# A minibinder interface on an Acinetobacter acyl-CoA dehydrogenase family protein

A loop phenylalanine stood out in the binding site of the target, an acyl-CoA dehydrogenase family protein from Acinetobacter. Both helices of the 69-residue starting binder reached it, as did the loop joining them. All complexes described here were modeled, and all binding outcomes are predictions rather than measurements.

Target sequence: MILNAEQSMVQEMMRNYAQNQLKPTAAHRDKTHEFPAQELKDLGALGAMGMTVPDEWGGAGMDYVSLVLAIEEIAAGDGAISTIVSVQNSLICGITLAYGSEQQKQTYLPKFASGEWLGCFCLTDFAHSYASSPEPYFVQHLESFQHPYFII

Starting binder: SLDRAVLNFLRTNLDILKAILDAIEKNGGKVKFFFFDDKDPDKVKKFLKEFAEKMQKRIKEIEEKLKES

Folding the sequences together gives this model.
Amino acid sequence: MILNAEQSMVQEMMRNYAQNQLKPTAAHRDKTHEFPAQELKDLGALGAMGMTVPDEWGGAGMDYVSLVLAIEEIAAGDGAISTIVSVQNSLICGITLAYGSEQQKQTYLPKFASGEWLGCFCLTDFAHSYASSPEPYFVQHLESFQHPYFII
Amino acid sequence: SLDRAVLNFLRTNLDILKAILDAIEKNGGKVKFFFFDDKDPDKVKKFLKEFAEKMQKRIKEIEEKLKES
Repeated sequence: MILNAEQSMVQEMMRNYAQNQLKPTAAHRDKTHEFPAQELKDLGALGAMGMTVPDEWGGAGMDYVSLVLAIEEIAAGDGAISTIVSVQNSLICGITLAYGSEQQKQTYLPKFASGEWLGCFCLTDFAHSYASSPEPYFVQHLESFQHPYFII
Repeated sequence: SLDRAVLNFLRTNLDILKAILDAIEKNGGKVKFFFFDDKDPDKVKKFLKEFAEKMQKRIKEIEEKLKES
């Protein structure tokens, strides 16, 4: 397989992060069930949380090959983190791009693409208490991810 | 190969989506998804199923492409 320069740079960048920052600590996170808040923050800063989101919505504007390569490298370091990143790109950003209004895309995609907000699915019996929140109760701030009722 | 990597990525995401749909069903079909509120709880489930169908279609296209090579 021959990669173009951008695809190769994404692969190398993700490989370096995954091997140096994810792999050495993955067993500890798995054993303790620790939420990888700092690791997801780092990946968001590298553009990994919105790889294919157009730059007009705050994404990296990369092609699908770059996304798949990034996910493969992340998975080589930590499979659980790769699942979170994969869901954020393909399901959360993907559904928002496909079904969101212009205003919804402007509201959510910059925050999803940066990783500031993680998208989630909330079972309605547990979501009732958040109806008065000024922020959408189906969206979890990365630094405040403590709620036991969200499904990612 | 690149096609194999894309196929694995799609299969993984489809499995996750199916697990989400199964969890929704076990919760009596009740789910919220950020800008799709509970005024139409079946709408979120419908969108997830449609998205899963698109993934399945793309998987089949890549599988057929790999058979030809």

That phenylalanine was target F121. The binder's first helix also ran along the target's helical surface from Y64 to S90, while its second helix met target L91, I95 and Y99. Each step mutated the working design, the best binder up to that point, and was judged against it.

## The helices and their connecting loop

The first step, L48S, replaced a second-helix leucine that rested against target F121. The binder's predicted grip loosened, and the mutation was dropped. No reliable pose emerged, perhaps because a small polar serine could not cover the aromatic ring as leucine had.

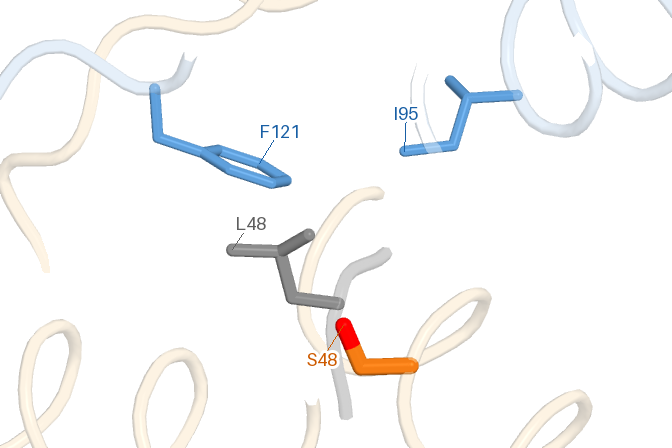
L48S near target I95 and F121, with the old side chain gray, the new one orange and target residues blue. Each close-up shows one of several predicted models, with close polar atoms joined by dashes; only those that persist from model to model count as bonds in the text.

Next came V6I, F34P and F51N. Binder V6 had touched target Y64 and V68, F34 had touched target Y108, F112 and F138, and F51 had touched target S90, L91 and I95. Predicted affinity declined, and the set was discarded. The binder could not be placed with confidence, so the cost of removing two aromatic rings remained a conjecture.

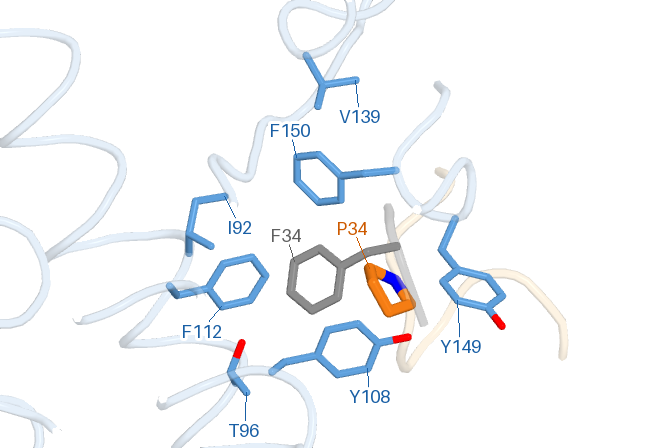
F34P near target I92, T96, Y108 and F112.

V6L, A23M and K32E altered the same valine, an alanine grazing target L123, and a loop lysine that touched target T124 and shared a backbone hydrogen bond with target C122. Modeled recognition was poorer, and none was kept. The pose was again too uncertain to reveal a cause.

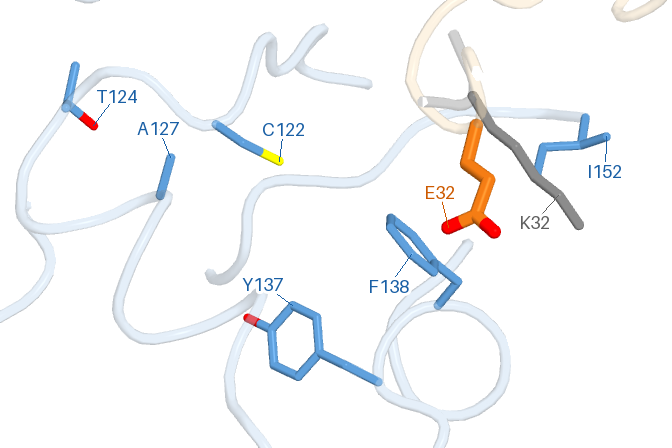
K32E near target C122 and T124.

## The second helix beside target Y99

E50Q neutralized a glutamate that only brushed target Y99. The predicted grip stayed about the same, as did the working design. The glutamine formed a hydrogen bond with that tyrosine, but binder F51 lost contact with target S90, and no net benefit appeared.

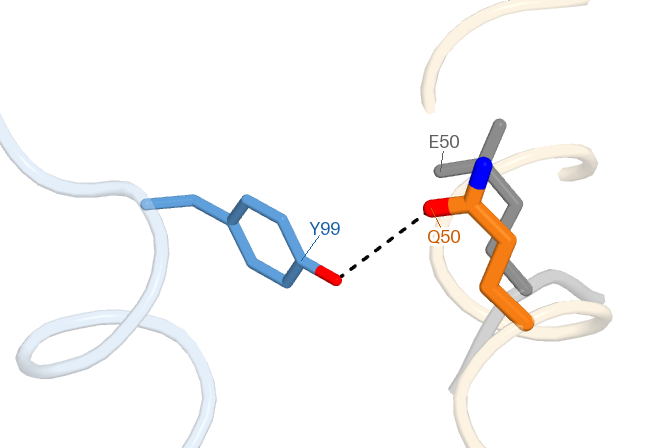
E50Q beside target Y99.

F51Y added a hydroxyl to the ring lying against target L91 and I95. Predicted affinity improved, and the variant became the working design. The tyrosine kept those contacts, reached target G94 and Y99, and hydrogen-bonded to the backbone of target S90. It probably suited a nonpolar patch with a polar partner at its edge.

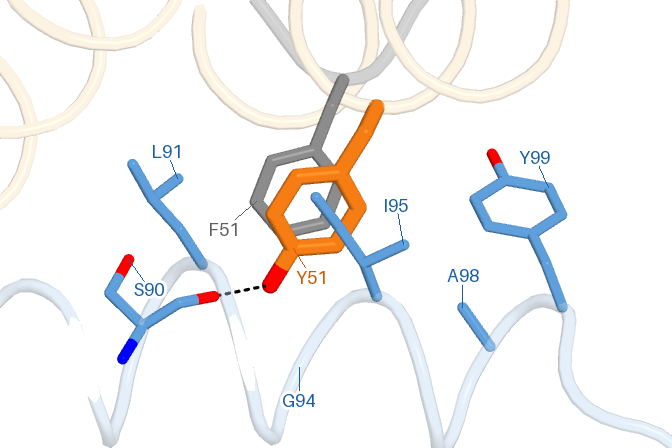
F51Y among target S90, L91, G94, I95, A98 and Y99.

## The loop and its flanking helices

V6I, V31F and F33W enlarged three nonpolar side chains. Binder V6 had touched target V68, V31 had touched target F121 and L123, and F33 had lain among target I92, I95, C120 and F121. Modeled recognition improved, and all three were carried forward. Binder I6 additionally reached target Y64, while both loop rings met target F121 but gave up some neighbors. Added nonpolar bulk may have helped, though no mutation could be credited alone.

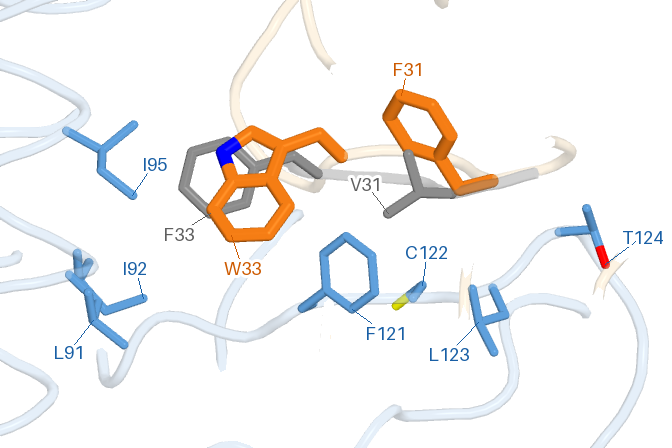
F33W and V31F near target I92, I95, F121 and L123.

F35A and E50S trimmed a loop phenylalanine touching target T96, Y108 and P148, and the glutamate near target Y99. The computed grip was essentially unchanged, and the pair was set aside. The alanine retained a backbone hydrogen bond to target Q104 and contact with target Y108, while the serine had no stable partner. The ring at binder position 35 appeared dispensable.

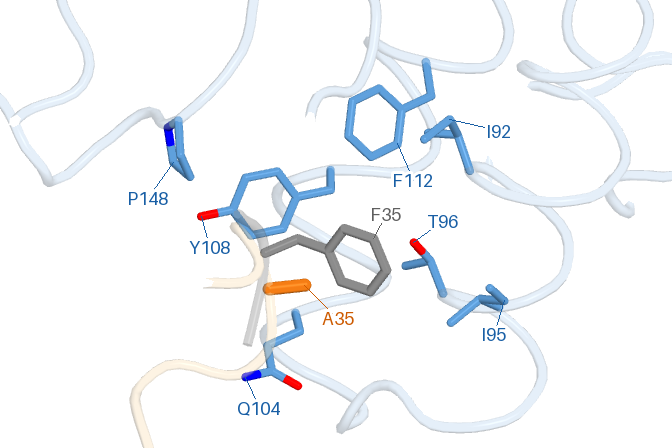
F35A near target T96, Q104, Y108 and P148.

The following step combined A5M, N13M and F35P. Binder A5 had touched target E72, N13 had hydrogen-bonded to target S86, and F35 sat as before. Predicted affinity rose, and the set was adopted. Binder M5 extended to target V68 and L69, M13 lay against target S86 and S90, and P35 met target Y108 and F112. Binder F34 also gained a backbone hydrogen bond with target C120. Wider nonpolar coverage or a stiffer loop could each have contributed.

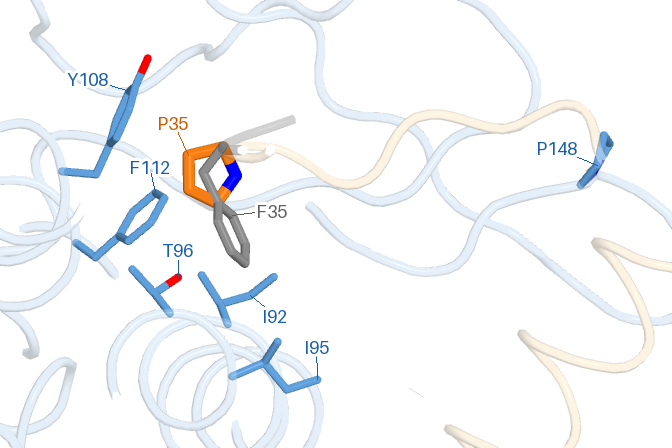
F35P near target T96, Y108 and F112.

## Along the first helix

L17N and A19Q placed amides at a leucine touching target L91 and an alanine with no lasting contact. Modeled recognition was far poorer, and both were rejected. The asparagine scarcely reached target L91, the glutamine found no partner, and the binder shifted, losing contacts with target L3, Y64 and V68. Placing a polar group beside a leucine was the likelier cause.

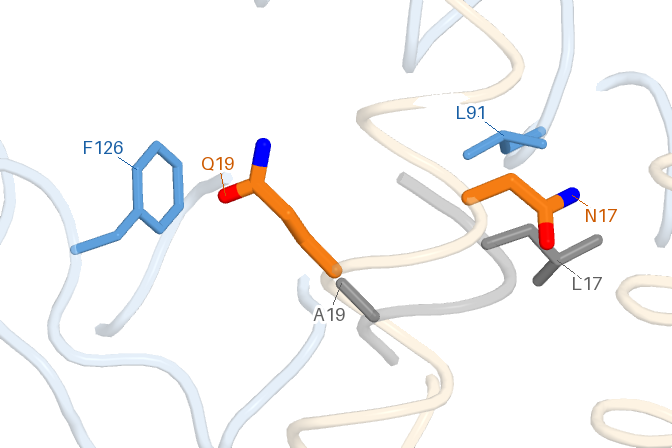
A19Q and L17N with target L91 and F126.

L10W, I24L and N27I changed residues that touched target Y64, F121 and L123, respectively. The predicted grip loosened sharply, and the working design stood. The tryptophan only grazed target Y64, and the other two made no consistent contact. Nonpolar character apparently could not substitute for a fitting shape.

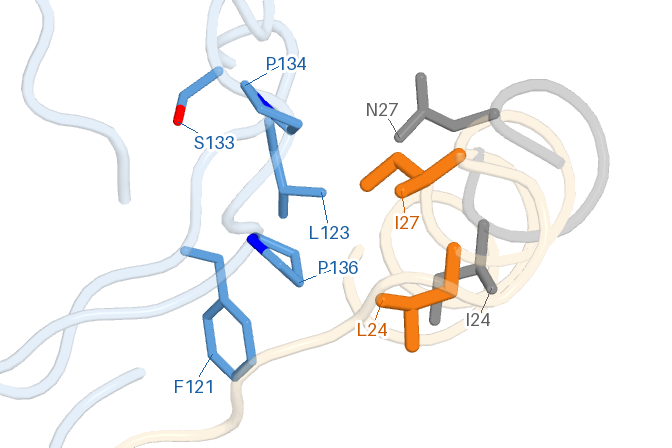
N27I and I24L near target F121 and L123.

F9H replaced a ring surrounded by target Y64, L67, V68, I71, S86 and S90. Predicted affinity improved, and the histidine was kept. It preserved most of the packing and hydrogen-bonded to target Y64 and S90, while binder M13 gained target V87 and L91. A polar ring plausibly suited this mixture of hydroxyls and hydrocarbon better than phenylalanine did.

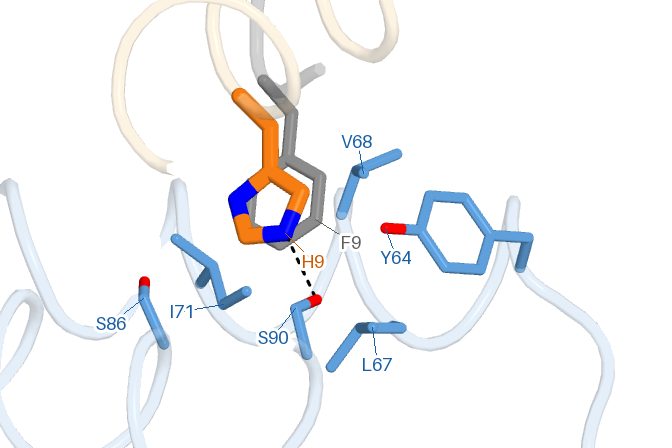
F9H among target Y64, L67, V68, I71, S86 and S90.

L2K and I24V altered a leucine touching target M1, L3, V65 and L69, and the isoleucine against target F121. Modeled recognition was about equal, and neither was retained. The lysine kept target M1 and V65 and hydrogen-bonded to the backbone of target I2, while the valine merely skimmed target L123. New contacts may have offset the lost ones.

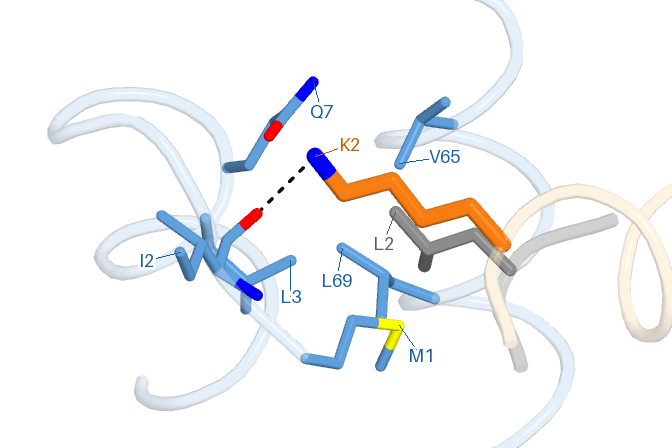
L2K near target M1, I2, L3, V65 and L69.

M5K, H9F and W33D changed the methionine over target V68, L69 and E72, the hydrogen-bonding histidine, and the tryptophan against target I92, I95 and F121. The computed grip was far looser, and the set was discarded. Binder K5 formed a salt bridge with target E72, but F9 lacked the histidine's hydrogen bonds and D33 left its nonpolar patch. The pose shifted, and the backbone bond to target C122 disappeared. A charge facing that patch probably compounded the reversal of F9H.

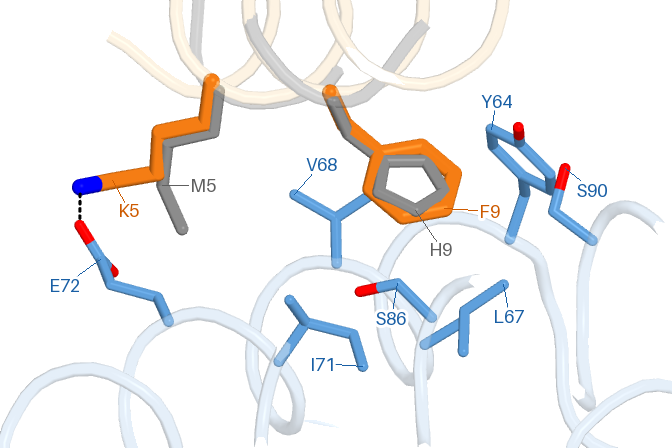
H9F and M5K near target Y64, V68, E72 and S90.

I20Y enlarged an isoleucine touching target F121. Predicted affinity held roughly steady, and the isoleucine stayed. The tyrosine kept that contact and added target Y149, suggesting room for a ring but little reward.

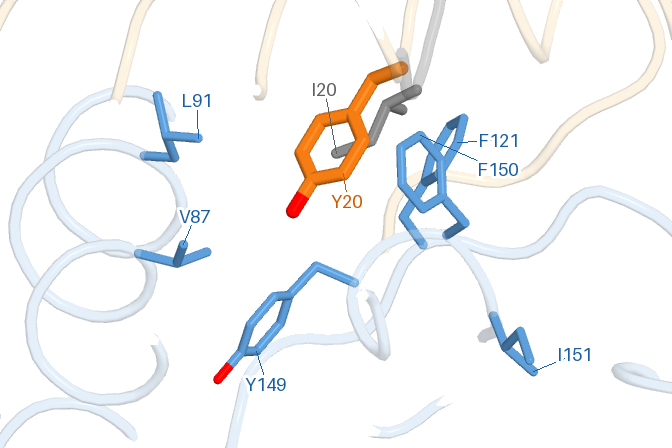
I20Y near target F121 and Y149.

## The loop between target Q104 and T124

K32V and F34P replaced the lysine whose backbone bonded to target C122 and a phenylalanine that by then only brushed target Y108, F112 and C120. Modeled recognition improved, and both were carried forward. The valine preserved the backbone bond, and the proline's contacts remained light. The local contacts did not explain the gain, although both residues may have restrained the loop. F34P had evidently not been harmful in every setting.

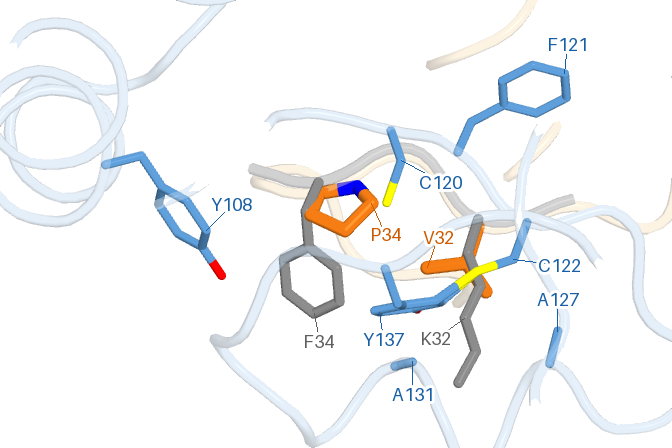
F34P and K32V near target Y108, C120, F121 and C122.

P35K and D38E changed the proline nestled against target T96, Q104, Y108 and F112, and an aspartate without a steady partner. The predicted grip loosened, and the pair was dropped. The lysine retained only target Y108, and the glutamate remained unengaged. A long, charged chain probably fitted the proline's site poorly.

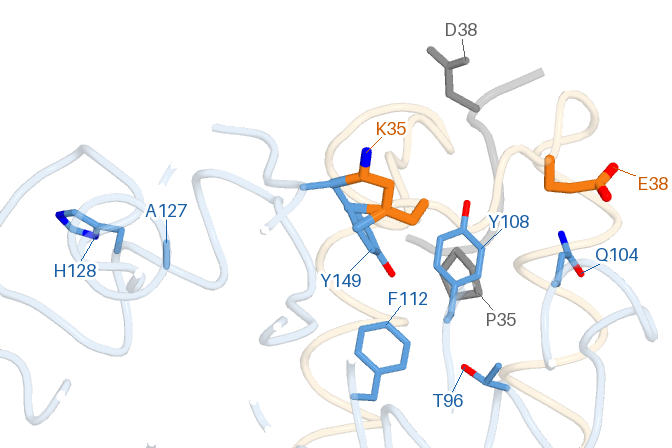
P35K and D38E with target T96, Q104, Y108 and F112.

L2V, I16L and P35M altered the leucine against target L3 and V65, an isoleucine against target V87 and L91, and the same proline. Predicted affinity declined, leaving the working design unchanged. Binder V2 traded target L3 for M1, L16 lost target V87, and M35 lost target Q104. These small losses, or a more flexible loop, could have been responsible.

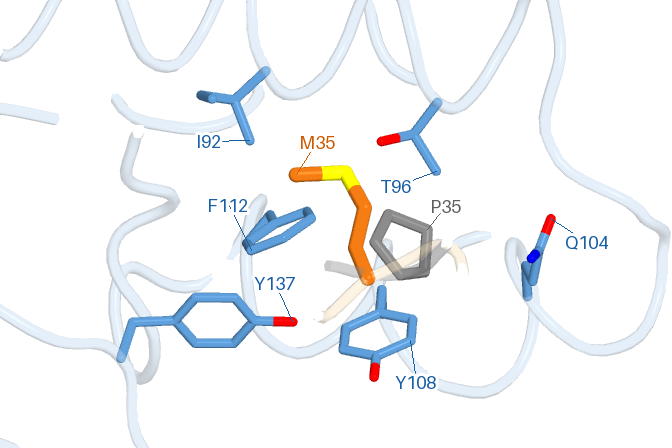
P35M near target T96, Q104, Y108 and F112.

W33F and K39L changed the tryptophan against target I95 and F121 and a loop lysine with no stable contact. Modeled recognition improved, and both were adopted. The phenylalanine regained target I92, binder L48 met target F121, and binder D38 hydrogen-bonded to target Q104, while L39 remained without a steady partner. The smaller ring may have let the loop settle better, although its effect was not isolated.

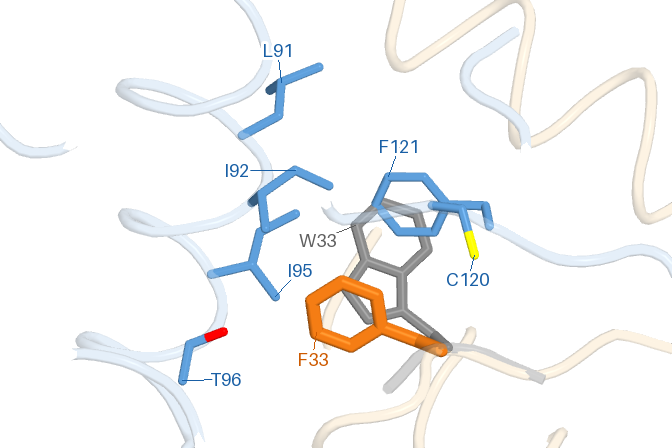
W33F among target I92, I95, C120 and F121.

## The interface as a whole

This last variant was the best overall, with a confidently modeled interface and far better predicted binding than the starting binder.

Final binder: SLDRMILNHLRTMLDILKAILDAIEKNGGKFVFPPFDDLDPDKVKKFLKEYAEKMQKRIKEIEEKLKES

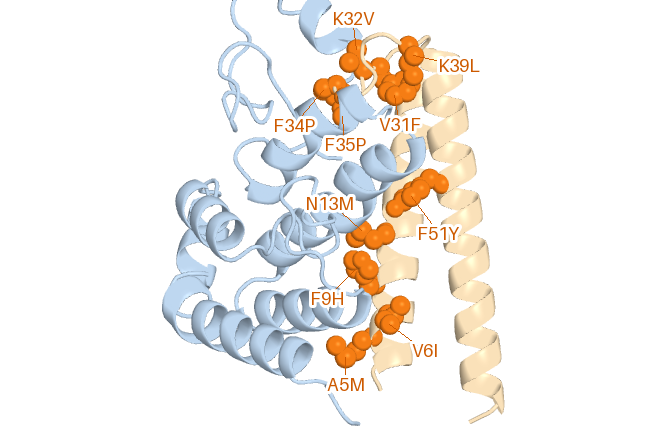
The final complex, with the target pale blue, the binder pale orange and side chains differing from the start as orange spheres.

The predictions favored rings able to both pack and hydrogen-bond at two binder positions: histidine at 9, between target Y64 and S90, and tyrosine at 51, beside target I95 and the backbone of S90. Both were established by single mutations. They also favored nonpolar cover for target V87, L91, I95 and F121, supplied by binder M13, I16, L17, I20, F33 and L48, with binder M5, I6 and L10 covering the stretch from target Y64 to L69. In the binder's loop, the preferred arrangement was a backbone bond from position 32 to target C122, followed by phenylalanine and two prolines, although that evidence came from combined mutations.

The predictions argued against serine at binder position 48 and, less directly, against polar or charged residues at 17 and 33, tryptophan at 10 and long flexible chains at 35. Added contacts at binder positions 20 and 50 brought no clear predicted gain.